Interviewer: How does a helical binder grip a surface made mostly of beta strands, where greasy and aromatic side chains lie among small polar ones? The target is a transporter from Bradyrhizobium, or possibly one domain of it, and the design is a 66-residue minibinder.

The target sequence is: MKLFNSMPVLLLAGLIAAPGHVLAGEHPDDDHHGAVLEIGSAGERGLNDGKTSFGPSLAVEVTPIEHWLEIEAGITSLFSKGGTEWEADLVFKKPFQLSKNVEFMAGVGPQWSSTSSFGAVAVLDFMIWTTPQFGWFVEPSYSYAFTRGHDQNLAVNVGLLIALPSR

The starting binder is: MSEKEAEKFAKEFAKLFKKLVKAGKKLDEAAEKGDSDDKYKKKRKEVLKAAKPYIDNFKKLIKASS

Here is the predicted structure of the unmutated complex.
Amino acid sequence: MKLFNSMPVLLLAGLIAAPGHVLAGEHPDDDHHGAVLEIGSAGERGLNDGKTSFGPSLAVEVTPIEHWLEIEAGITSLFSKGGTEWEADLVFKKPFQLSKNVEFMAGVGPQWSSTSSFGAVAVLDFMIWTTPQFGWFVEPSYSYAFTRGHDQNLAVNVGLLIALPSR
Amino acid sequence: MSEKEAEKFAKEFAKLFKKLVKAGKKLDEAAEKGDSDDKYKKKRKEVLKAAKPYIDNFKKLIKASS
């Protein structure tokens, strides 16, 4: 029962996800790409201790169910005065096509951290596709650790999208 | 990994990310203008060229972190 205070953002995101087929959007020449590579740079701030960190990120996103489910697996390395932290995420995202070139996603999933151990992350992911193969993303997120000091973090990851061929 | 090694990696990632952003902006310009297929393909290759060192440096960071 105490978990509802610890995970309000995650529960809301998971419970309120709307069907993606309500938003009608199309990419020119867009067929079903096999995967999307995300190359980014992240900044993070700890809400418990005010610690600021930043570093590179890499992620791959696949679309098992068109317009309904996208799955992202990513790894981030964050540098700070206290050392280097590694984060690994697996995020389940619901896409919404906002326009021909703009896609929004909301997602939740598990996160592992080398300093905070096991937890969860909630993300908002805005993707702007300037061509069918290349775009930009901005991904604000909130994370909560289930173990140790119950660390809470706010982060923003920004970078480039590269669509990989299907097959 | 030492604090000085991490700082070197962080500075290198910042430099490489700046180059990647510049290449992406040039590709956006080509797409917005509706440039020829050849010019668009050239800009696309430049984005991929800028992405490779970023990924390679990430691999180096993984090895340095054992």

Designer: It has to cover nonpolar surface while finding partners for the polar groups it buries. This binder lays two helices across the strands, reaching from target F79 and W86 at one end to target F134 and W136 at the other. Every structure and binding outcome here comes from computation, not measurement.

Interviewer: Binder I55, on helix 2, rests against target I39. Does I55E make it bind better?

Designer: No, it is predicted to bind worse, and no reliable bound arrangement emerges. Glutamate probably pays too much to give up its water beside a hydrocarbon side chain. The starting design remains the running best.

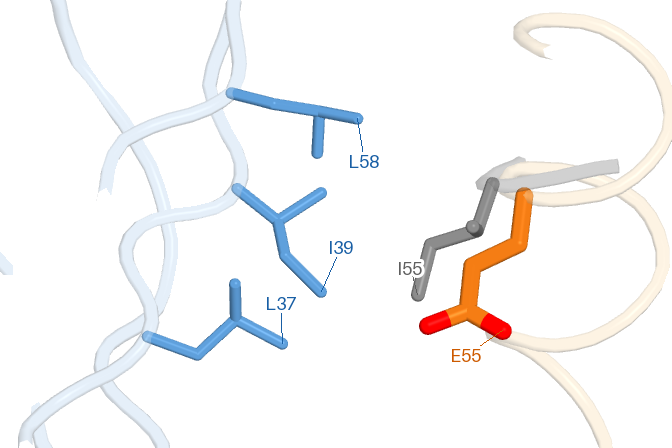
I55E near target L37, I39 and L58, with the old side chain gray, the new one orange and target residues blue. These views use one predicted model apiece and draw its polar contacts as dashes; the text follows the consensus of the predictions, so the two can differ.

Interviewer: On helix 1, binder F13 lies against target P56. Does F13I help, hurt or make no difference?

Designer: It hurts predicted binding, and the binder's placement becomes uncertain. A flat ring fits well against proline, and branched isoleucine may be unable to offer that face. F13 stays.

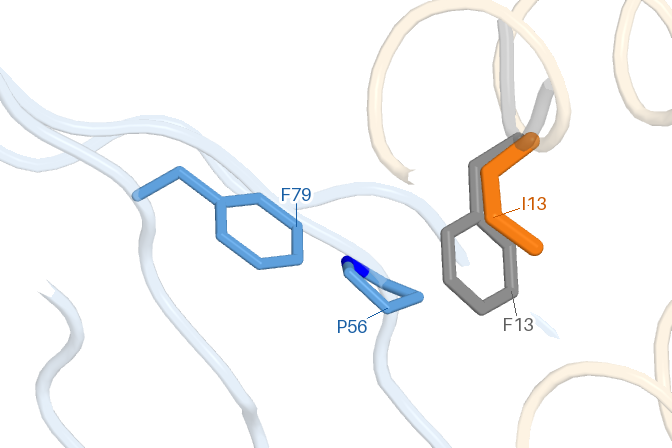
F13I beside target P56 and F79.

Interviewer: Binder R44, on helix 2, leans on target F134. Does R44F give better affinity than the running best has?

Designer: Yes, better predicted affinity. The new ring meets target Q133, while binder L48 loses contact with target F134. A nonpolar ring plausibly suits this largely greasy edge better than a flexible, charged chain. R44F is carried forward.

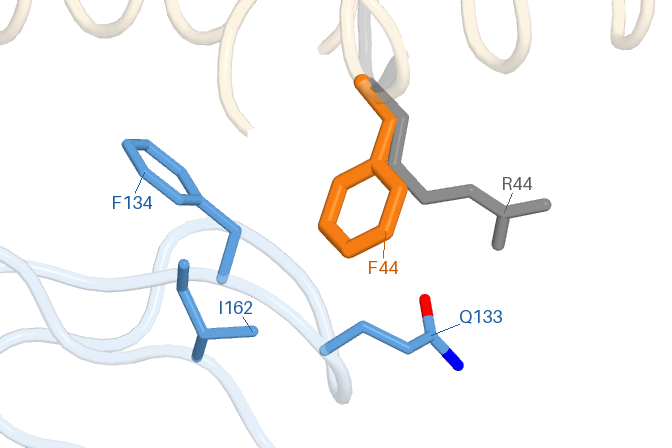
R44F with target Q133, F134 and I162.

Interviewer: Binder F17, on helix 1, covers target G40 and S41. Is the F17L variant expected to keep, gain or lose binding?

Designer: It is likely to lose binding. Leucine only grazes target S41, and the binder shifts. Glycine has no side chain to meet a partner halfway, so reaching that strand may take the larger ring. F17 is retained.

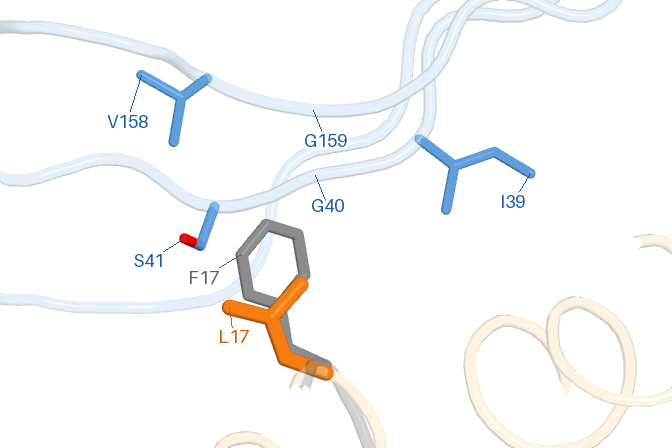
F17L among target I39, G40, S41, V158 and G159.

Interviewer: Back to binder F44, which touches target Q133. Does F44S improve binding?

Designer: No, modelled binding falls. The binder repositions, with both the serine and binder L48 touching target F134. Regaining those contacts is not enough, which suggests that phenylalanine contributes through its own bulk, beyond removing arginine's charge. F44 stays.

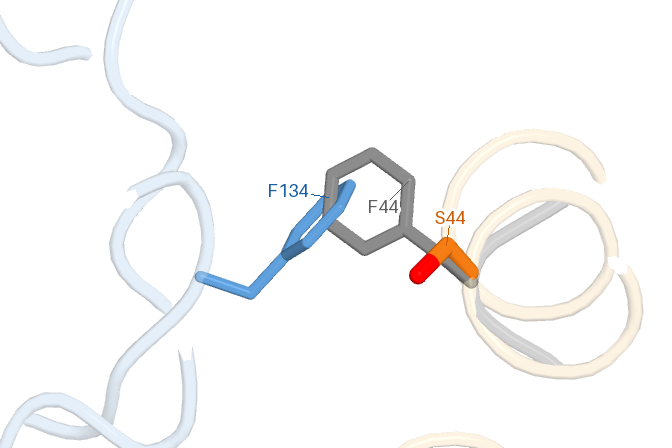
F44S next to target F134.

Interviewer: Binder E3, early in helix 1, just brushes target K81. How do you rate E3K?

Designer: It hurts, according to the prediction, which gives no dependable placement for the binder. The mutation puts a positive charge near a target lysine, so attraction may turn into repulsion. Charges can matter even where side chains hardly meet. E3 is kept.

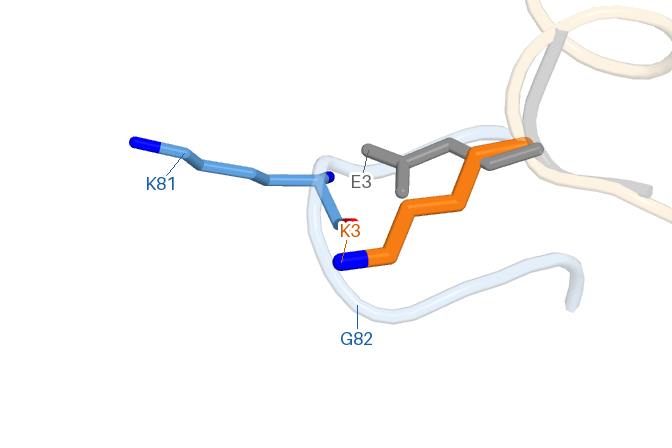
E3K near target K81 and G82.

Interviewer: Binder L20, on helix 1, contacts target I39 and L160. Does L20V bring better affinity?

Designer: No, poorer computed affinity. Valine keeps target L160 but loses I39, apparently too short to bridge them. A hydrogen bond appears elsewhere, between binder S65 and target W86, without making up the difference. L20 remains.

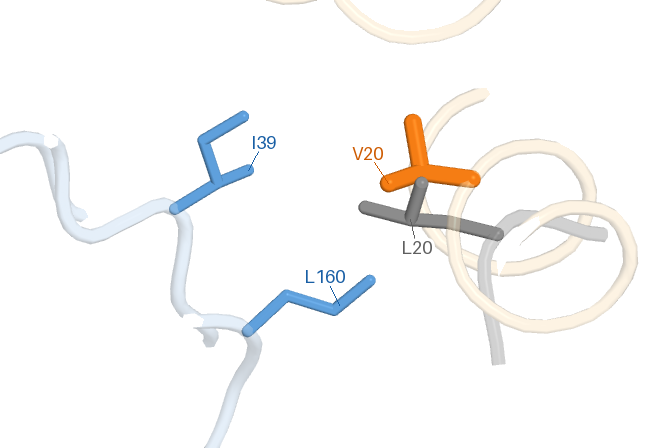
L20V with target I39 and L160.

Interviewer: Binder F9, also on helix 1, sits against target F79. Should F9I keep, gain or lose binding?

Designer: A loss is expected. Isoleucine still touches target F79, but binder A6 no longer does, while binder F58 picks up target T76. Two aromatic rings may organize this corner better than a ring and a branched chain. F9 stays.

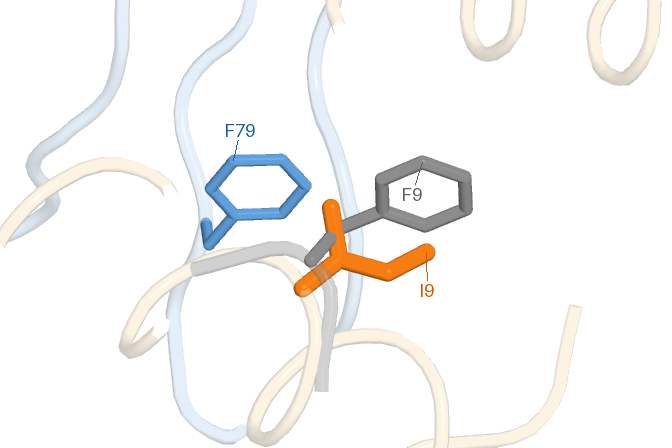
F9I beside target F79.

Interviewer: Binder D28, late in helix 1, hydrogen-bonds to target T130 and W136 and presses against that tryptophan. Does D28T make it bind better?

Designer: Yes, predicted binding goes up by a large margin. Threonine nestles against target T130 and keeps that hydrogen bond, giving up the W136 contacts. My inference is that a neutral hydroxyl is much cheaper to bury here than a carboxylate. D28T joins R44F in the running best.

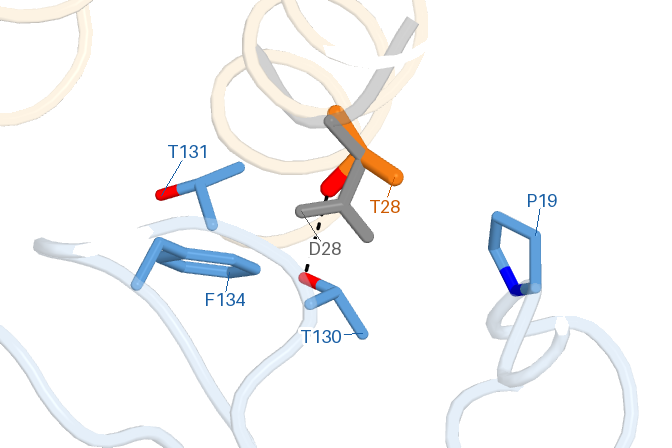
D28T among target P19, T130, T131 and F134.

Interviewer: Binder F13 still rests on target P56. Is F13H helpful, harmful or neutral?

Designer: Neutral, as modelled. Histidine keeps target P56, adds F54 and G55, and hydrogen-bonds to S41. Other contacts are traded: binder K25 and Y54 gain some, while binder A6 and I55 lose some. Given the isoleucine result, a flat ring seems to be what matters, and the new hydrogen bond may only repay the cost of burying a polar group. The running best keeps F13.

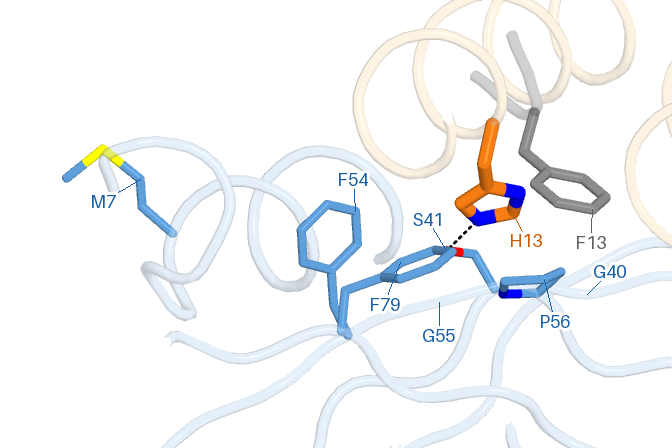
F13H with target S41, F54, G55 and P56.

Interviewer: Binder L61, on helix 2, touches target F79 and W86. Does L61I raise affinity?

Designer: No, predicted affinity is far poorer. Isoleucine meets target S77 and F79, the binder shifts, and binder positions 58, 61 and 65 all stop resting against target W86. New contacts with target S57 and T76 do not compensate. Branching closer to the backbone probably upsets the fit around the tryptophan, although the atoms are the same. L61 is retained.

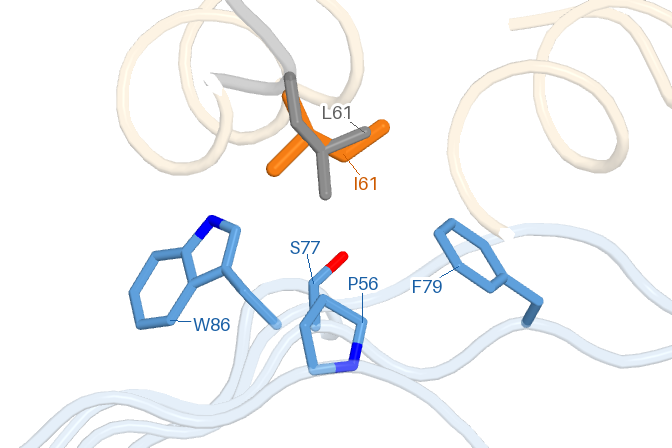
L61I among target P56, S77, F79 and W86.

Interviewer: Binder S65, at the end of helix 2, touches target W86 and hydrogen-bonds to it. Would S65Q keep, gain or lose binding?

Designer: It is likely to keep it. Glutamine still touches target W86, but bonds instead to target S77 and the E85 backbone. Binder F58 and L61 leave the tryptophan and find other neighbours, so gains and losses appear to cancel. S65 stays.

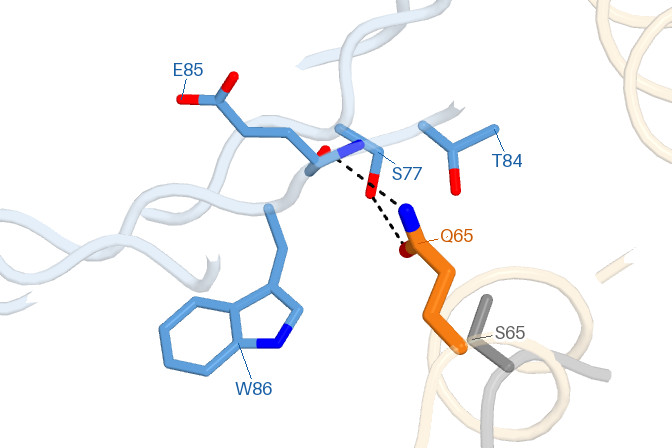
S65Q with target S77, T84, E85 and W86.

Interviewer: Binder E32, on helix 1, contacts target P19. Does E32F improve binding?

Designer: No, it is computed to bind worse. The phenylalanine finds no consistent partner on the target. It presumably leaves a greasy ring exposed while sacrificing the contact glutamate had. E32 remains.

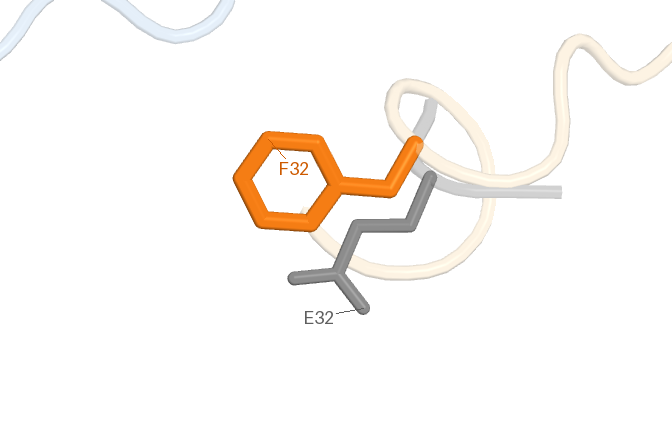
E32F, with no target residue close enough to be drawn.

Interviewer: Binder A6, on helix 1, touches target F79. Does A6Q help, hurt or change nothing?

Designer: It helps predicted binding. Glutamine preserves that contact and hydrogen-bonds to target T84 and to the backbone of target S80 and G83. Binder L20 also gains target I162. The longer side chain seems to fasten this turn of the target with an amide that can both donate and accept hydrogen bonds. A6Q is carried forward with D28T and R44F.

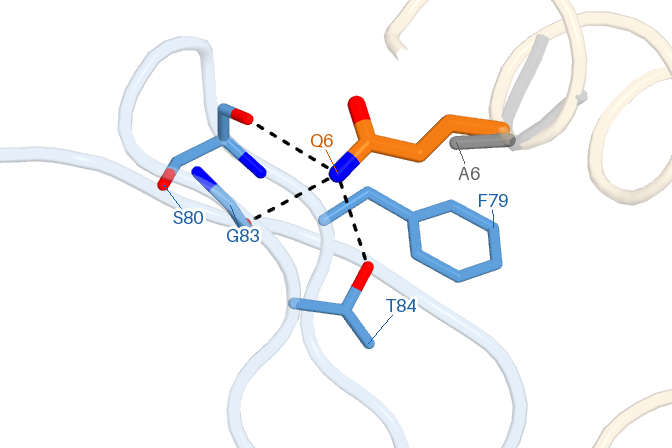
A6Q with target F79, S80, G83 and T84.

Interviewer: Take binder F13 again, against target P56. Does F13R give better affinity than the running best has?

Designer: No, far poorer predicted affinity, with no trustworthy bound structure. Arginine lacks the aromatic ring that phenylalanine and histidine share, and probably adds the cost of a buried charge. F13 stays.

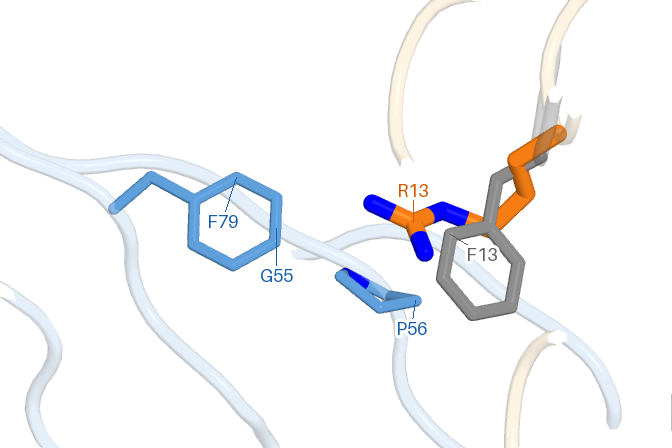
F13R near target G55, P56 and F79.

Interviewer: Binder V47, within helix 2, lies against target F134 and I162. Is V47P expected to keep, gain or lose binding?

Designer: It is likely to lose a great deal, and the binder cannot be placed with confidence. Proline lacks the backbone hydrogen that a helix needs, so it may distort the scaffold supporting many other contacts. V47 is kept.

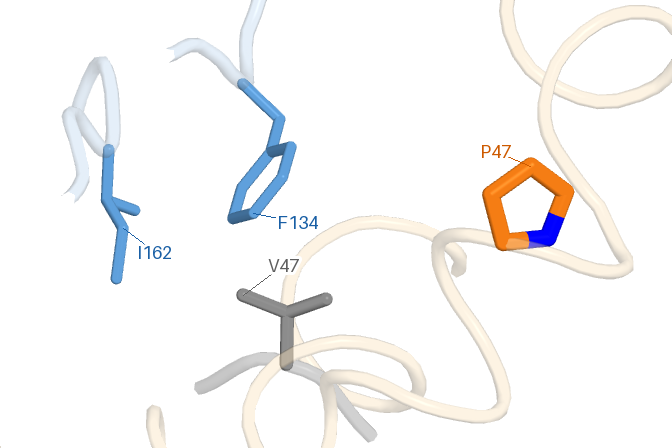
V47P beside target F134 and I162.

Interviewer: Binder Y54, on helix 2, covers target I39 and hydrogen-bonds to the backbone of target G40. Does Y54T make it bind better?

Designer: No, modelled binding drops sharply. Threonine hardly reaches target I39, and the hydrogen bond disappears. Binder I55 gains contact with I39, but binder F9 loses target F79, and binder F17 loses target W136 and G159. Tyrosine's length apparently both delivers its hydroxyl and helps seat the other helix. Y54 stays.

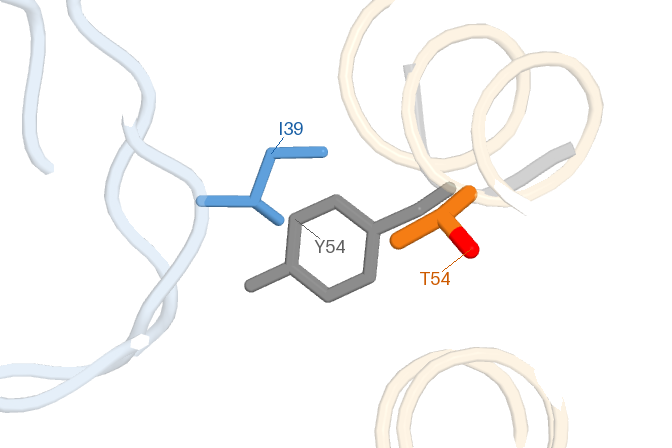
Y54T next to target I39.

Interviewer: Which design comes out best overall?

Designer: The one carrying A6Q+D28T+R44F. It is predicted to bind far better than the start, and its interface is modelled with confidence.

Its sequence is: MSEKEQEKFAKEFAKLFKKLVKAGKKLTEAAEKGDSDDKYKKKFKEVLKAAKPYIDNFKKLIKASS

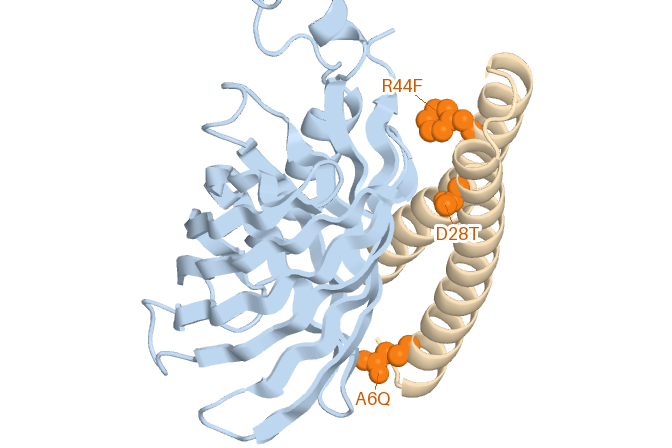
The whole final complex, with the target pale blue, the binder pale orange and the side chains of A6Q+D28T+R44F as orange spheres.

Interviewer: What does this target want from a binder?

Designer: The predictions favor a closely fitted nonpolar centre. On the binder, that means a flat ring at 13 for target P56, phenylalanine at 17, leucine at 20 to span target I39 and L160, and tyrosine at 54 to reach the target G40 backbone. Binder I55 should stay nonpolar. At one end, binder F9, F58 and L61 cover target F79 and W86, although F58 itself goes untested. At the other, binder F44 and V47 cover the patch around target Q133, F134 and I162.

Around that centre, they favor neutral hydrogen-bonding side chains: glutamine at binder position 6 for the turn from target S80 to T84, and threonine at 28 for target T130. Near target K81, they prefer glutamate to lysine at binder position 3.

They disfavor charges in the greasy centre, shorter or beta-branched replacements for well-fitted rings and leucines, proline within helix 2, and a hydrophobic ring with nothing to touch. Extra hydrogen bonds seem to improve predicted binding only when the surrounding packing survives.